Side-chain swaps in a nanobody against a P-II family nitrogen regulator

The target, a bacterial P-II family nitrogen regulator: MKKIEAVIKPFKIDDVKDALGEMGIDGMTITEVKGHGRQKGHTELYRGAEYVVDFVPKVKIEMVVSEERVEEAVQAICAAARTGKVGDGKIFISPVEQVIRIRTGERDQDAI

The starting nanobody, numbered sequentially along its chain: EVQLVESGGGLVQAGGSLRLSCVASGILVSQVALAWYRQPPGNERDWVATIFLKVLNYADSVKGRFTVSRDNAKNTLYLQMNSLEPEDTATYYCWDELNRIWGQGTLVTVSS

Predicted complex (target, then binder):
């Protein structure tokens, strides 16, 4: 089992949700975050030096999928979230040792 | 083995139209996210358009002028390019998101 975390532009969240839903992935969680990277914000001048100070709003979408569905999920997220511009985000994939459904106590494949 | 073979490139005058094809083997174009990228002379590859299931996504620079589509019976991806501009001059590649495979490219030259 793998956890997929995608940090994407906020206005792409509905497109990504819809693309994942088309392939039967419905169990996901979102978190509002702010990112700092190569996407430049406002530029400030301090003592003659140019200084970039900004965090840009992003959304993190998380899900746990079986190993065989990882590449499907990645292609859906990339297809839906891409704008071709800086700041499109990143996908992080990490192993998950166990999943437990709180309501039922079901584990791993049965909990996802 | 997945293979993508582009065709349909050529020389066209500004304002003209051209239709590119990408014939796929080893995948079904109906089930995989497929994209067009382009590499202008002396520049990096830029994303152009993506098709996946019901998702159609375009770079801002081509919206309204380019249409991505597929023919499932011929297992072929298309890019219809209208109102071509000299800035559209590039080698165009098709890309398989799932398998991370590029085609060989087809050259489009738009003369002013």

All structures and changes in binding described here came from computation, not measurement.

Mutant 1. The starting nanobody, the first template, received A33F, F52A and N57Y. A33 in CDR1 had lain against target Q75 and made a backbone hydrogen bond to it. In CDR2, F52 had covered target Q75 and A76, while N57 had hydrogen-bonded to target K12 and the backbone of A79 and R82. The variant was predicted to bind far worse. No reliable binding mode emerged, perhaps because three interface positions changed size at once.

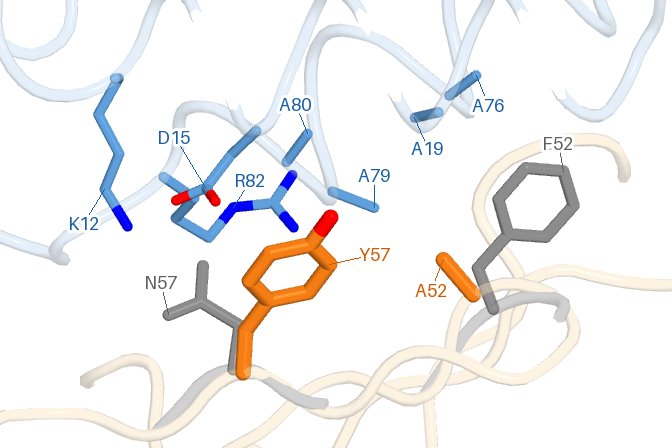
N57Y and F52A near target K12, A76, A79 and R82, with old side chains in gray, new ones in orange and target residues in blue. The close-ups each come from a single predicted structure, whose polar contacts are dashed; the discussion ignores those that don't recur across predictions.

Mutant 2. A33K was paired with L98F, which replaced a CDR3 leucine resting on target E71 and Q75, the glutamine that A33 also touched. For this mutant, the predicted affinity declined steeply. Its position on the target was uncertain. Both swaps added bulk beside target Q75, so crowding was plausible, though neither could be blamed individually.

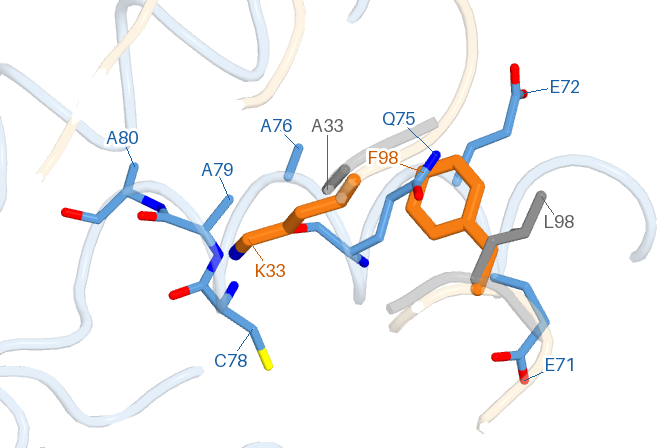
L98F and A33K, overlaid on the template's pose, near target E71, Q75 and A79.

Mutant 3. E97D and R100T both lay in CDR3. E97 had touched target Q75 and formed a salt bridge with target R82, while R100 had only grazed target E71. With these swaps, the binder was expected to bind more avidly, and it became the template. D97 kept the salt bridge but left Q75, T100 made no lasting contact, and binder V55 gained packing on target A79 and A80. The shorter acid may have let CDR2 settle closer, although R100T could also have contributed.

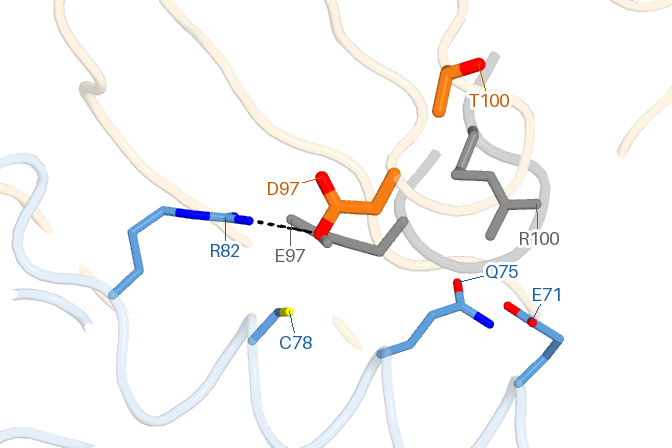
E97D and R100T with target E71, Q75, C78 and R82.

Mutant 4. V32A trimmed a CDR1 valine that just brushed target Q75, and K54R replaced a CDR2 lysine lying against target E22. Relative to the template, the pair greatly weakened the modelled association. No dependable pose was found, and the old contacts did not explain so large a drop from such mild swaps.

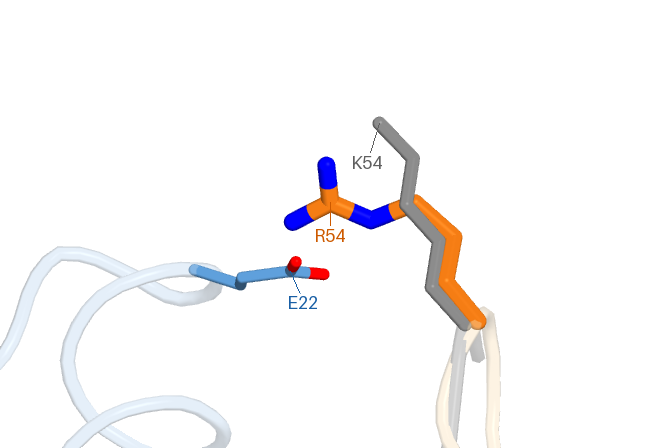
K54R beside target E22, overlaid on the template's pose.

Mutant 5. A35L, F52L and D97E were made together. A35, at the end of CDR1, had scarcely reached target R82, F52 had covered target Q75 and A76, and D97 had paired with R82. The combination was a large predicted loss for binding. The nanobody could not be placed with confidence. Leucine may have been too big at 35 or a poor substitute for the flat ring at 52.

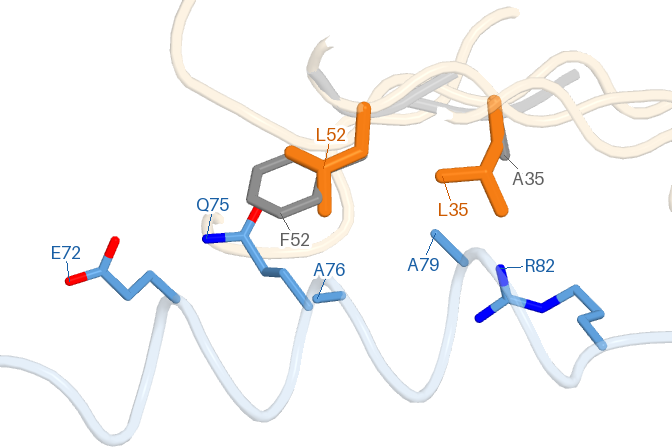
F52L and A35L near target Q75, A76, A79 and R82.

Mutant 6. F52Y added a hydroxyl to the ring over target Q75 and A76, while V55Q replaced a CDR2 valine nestled against target A19, A79 and A80. The computed call was that binding fell sharply. There was no trustworthy pose to inspect. Both swaps brought polar groups toward alanines, whose methyl side chains cannot replace the hydrogen bonds such groups make with water, and this may have been costly.

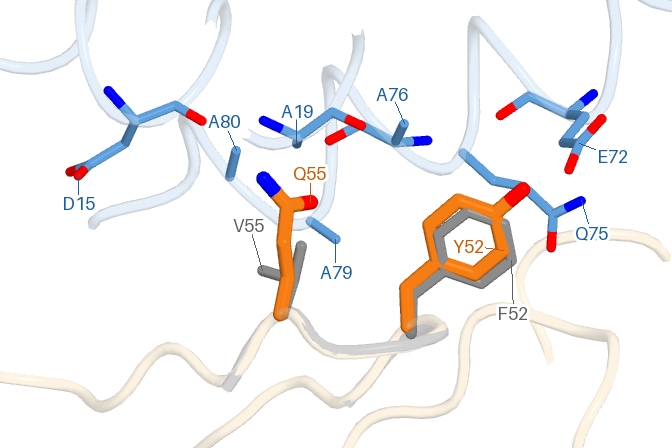
F52Y and V55Q, overlaid on the template's pose, near target A19, Q75, A76, A79 and A80.

Mutant 7. V55Q was combined with D97E and T100Q. V55 had sat on the three target alanines and D97 had bridged to target R82, whereas T100 had no regular partner. This variant was predicted to bind much worse. Its placement was unresolved. All three side chains grew longer and more flexible, which may have spoiled a close fit.

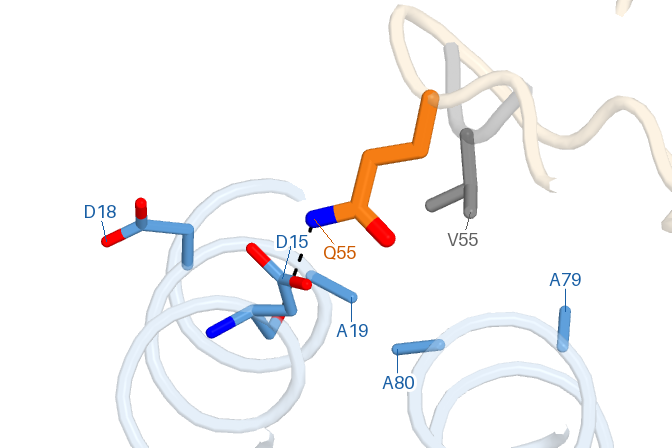
V55Q near target A19, A79 and A80.

Mutant 8. L53G removed a CDR2 side chain that only skimmed target E72, and V55M lengthened the one on target A19, A79 and A80. For this pair, the computed affinity dropped a long way. G53 made no stable contact, and M55 kept A79 and A80 but lost A19. Binder K54 left target E22, while binder Y37 gained a hydrogen bond to target R82. Glycine's flexibility or methionine's length may have unsettled CDR2.

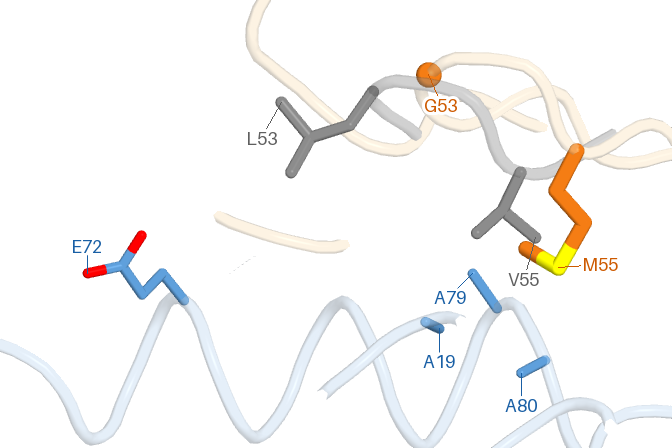
V55M and L53G with target A19, E72, A79 and A80.

Mutant 9. T50L changed a single CDR2 residue, a threonine that had packed against target A79 and hydrogen-bonded to target R82. With it, the binder was expected to bind less avidly. L50 kept the A79 contact without the hydrogen bond. Binder F52 also reached A79, but K54 lost target E22 and V55 lost target A80. Leucine branches farther from the backbone than threonine does, and that shape may have nudged the loop aside.

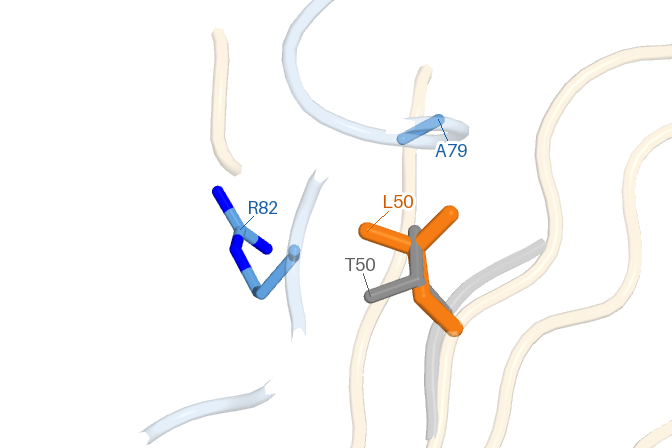
T50L beside target A79 and R82.

Mutant 10. A33I enlarged the alanine against target Q75, and T50A shrank the threonine touching target A79 and R82. Compared with the template, these swaps severely weakened the predicted association. No convincing complex was obtained. Crowding at 33 and a gap at 50 were both possible causes.

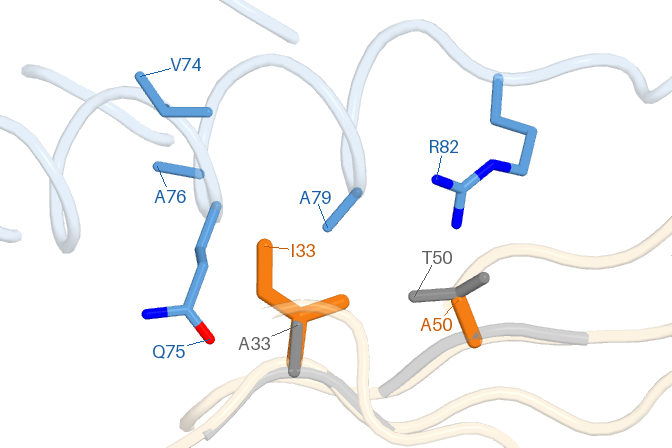
A33I and T50A, overlaid on the template's pose, near target Q75, A79 and R82.

Mutant 11. N57Q added one methylene to the CDR2 asparagine that hydrogen-bonded to the backbone of target A79 and R82. This lone swap was a major predicted loss for binding. The pose became uncertain even though the amide remained. Backbone atoms have little freedom to follow a partner, so the hydrogen bonds probably depended on asparagine's exact reach.

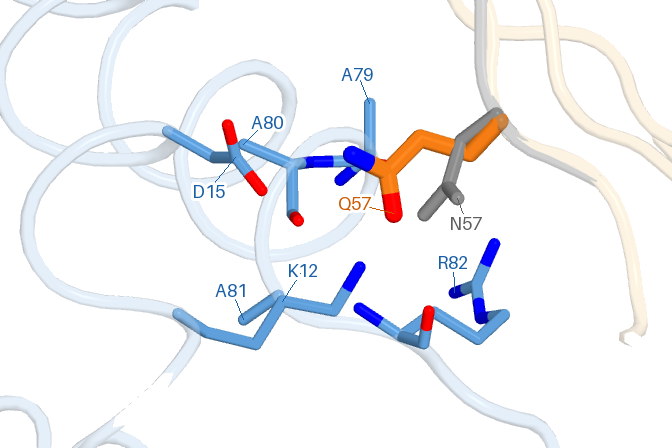
N57Q, overlaid on the template's pose, near target K12, A79 and R82.

Mutant 12. T50I again replaced only the threonine that contacted target A79 and hydrogen-bonded to target R82. Here the computed call was that binding rose greatly, and the mutant became the template. I50 packed on A79, although the hydrogen bond disappeared and binder K54 lost target E22. Leucine had given up these same contacts, so their loss could not account for the opposite outcomes. Isoleucine branches at the beta carbon like threonine, and it probably added nonpolar surface while preserving a shape that fitted.

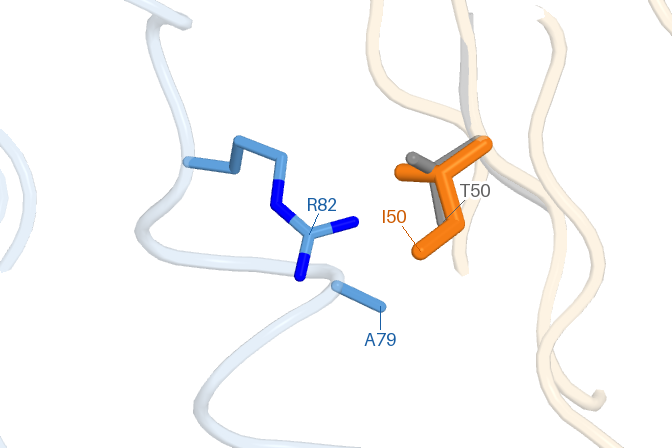
T50I beside target A79 and R82.

Mutant 13. V55Q, D97E and L98F replaced, in turn, the valine on target A19, A79 and A80, the aspartate paired with target R82, and the leucine on target E71 and Q75. The variant was predicted to bind far worse. E97 and F98 retained their predecessors' partners, but Q55 touched only A19. Lost packing on A79 and A80 was the most visible explanation, though V55Q was never tested alone.

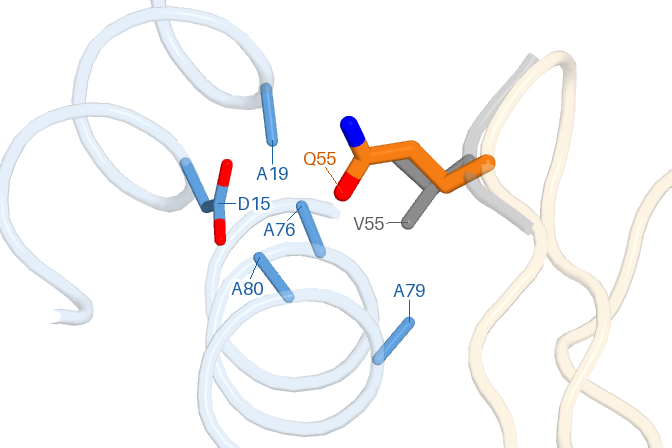
V55Q near target A19, A79 and A80.

Mutant 14. L53R, V55T and L98R came together. L53 had made marginal contact with target E72, V55 had lain on the three target alanines, and L98 had rested on target E71 and Q75. For this mutant, the predicted affinity improved, making it the template. R53 packed on target E22 and M23 and formed salt bridges with E22 and E72. T55, similar to valine in shape, held A79 and A80, R98 kept E71 and Q75, and binder K54 regained E22. Positive charge between two glutamates was a likely source of the gain, but no mutant isolated it.

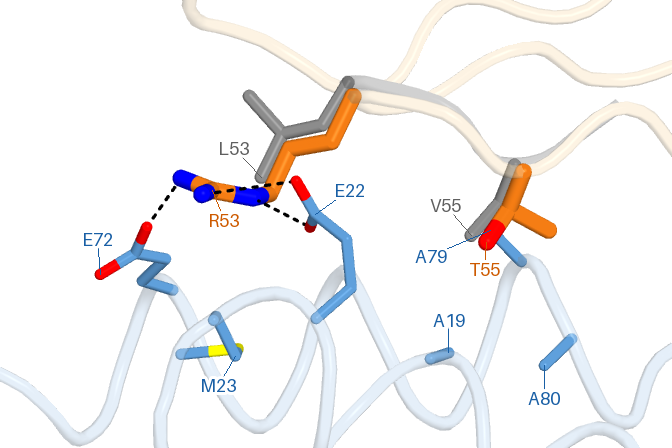
V55T and L53R with target E22, M23, E72, A79 and A80.

Mutant 15. I50T, D97E and R98L restored three starting residues. I50 had packed on target A79, D97 had paired with target R82, and R98 had touched target E71 and Q75. With these reversions, the binder was expected to bind less avidly. All those contacts survived, T50 recovered its hydrogen bond to R82, and E97 reached target C78, although binder F52 lost target E72. Given mutant 12, giving up isoleucine probably mattered, and the added contacts did not compensate.

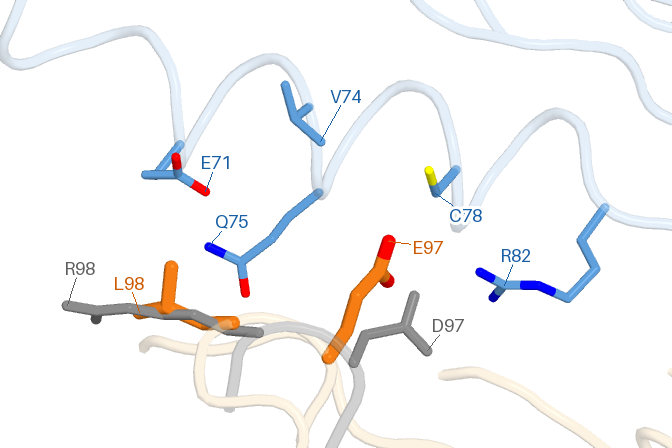
R98L and D97E with target E71, Q75, C78 and R82.

Mutant 16. R53L, K54R and T55R rearranged the charges of CDR2. R53 had bridged target E22 and E72 and touched M23, K54 had lain against E22, and T55 had covered target A79 and A80. Relative to the template, the swaps weakened the modelled association. Neither L53 nor R54 held a target contact. R55 left A79 and A80 to pack on target D18 and A19 and form a salt bridge with E22. That one bridge apparently could not replace two bridges and the lost packing.

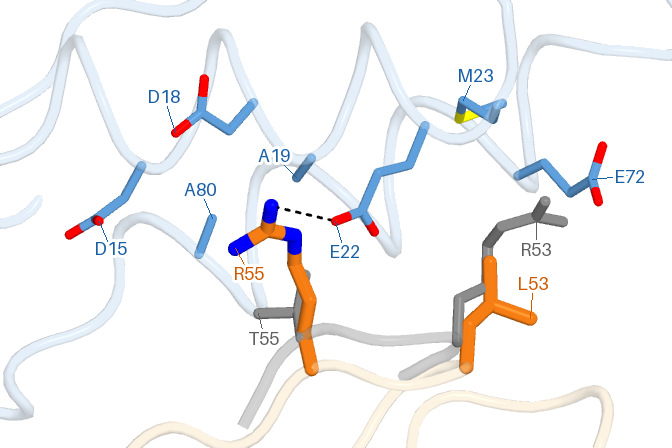
T55R and R53L with target D18, A19, E22, M23 and E72.

Mutant 17. I50K, F52L and K54Y replaced the isoleucine on target A79, the ring over target E72, Q75 and A76, and the lysine against target E22. The set was a heavy predicted loss for binding. No credible pose remained. Burying a charge against A79 may have been costly, as may removing the ring or the positive charge near E22.

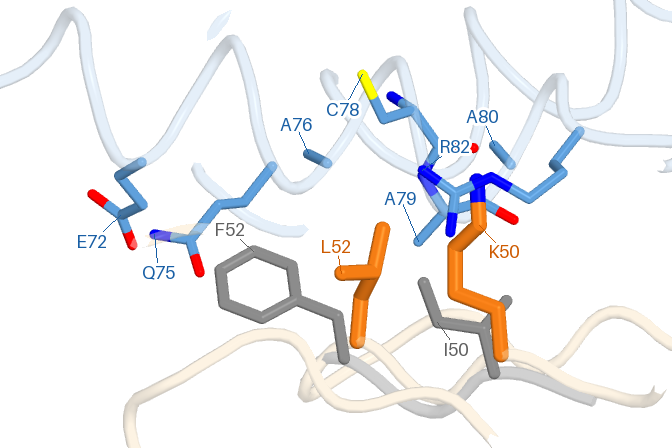
F52L and I50K, overlaid on the template's pose, near target E72, Q75, A76 and A79.

The best design overall was mutant 14, which carried T50I, L53R, V55T, E97D, L98R and R100T. It was predicted to bind far better than the starting nanobody, and its interface was modelled with confidence.

Its sequence: EVQLVESGGGLVQAGGSLRLSCVASGILVSQVALAWYRQPPGNERDWVAIIFRKTLNYADSVKGRFTVSRDNAKNTLYLQMNSLEPEDTATYYCWDDRNTIWGQGTLVTVSS

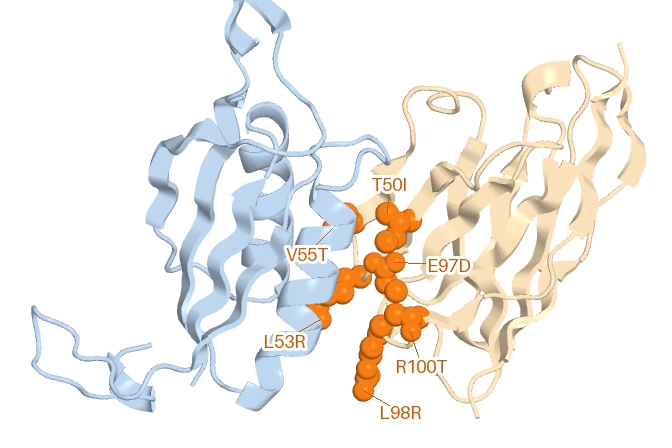
The whole final complex, with the target in pale blue, the binder in pale orange and side chains that differ from the start as orange spheres.

On this target, the predictions favored a close fit along the helix bearing Q75, A76, A79 and A80. The clearest preference was for a nonpolar, beta-branched side chain at binder position 50, where isoleucine outperformed both threonine and leucine against target A79. Binder position 57 favored asparagine over glutamine for hydrogen bonding to the target backbone. The best design also kept a small A33 against target Q75, the F52 ring over Q75 and A76, and a compact, branched residue at 55 on A79 and A80. Its framework W47, never varied, covered the target loop from R82 to G84.

Around that core, the predictions favored complementary charge: binder R53 between target E22 and E72, K54 beside E22, and the short acid D97 paired with target R82. Leucine and arginine at binder position 98 both packed on target E71 and Q75. Swaps to avoid, by these predictions, were leucine at 50 and glutamine at 57. Bulk at 33, replacements for F52 and long side chains at 55 also looked unfavorable, although they were only tested alongside other swaps.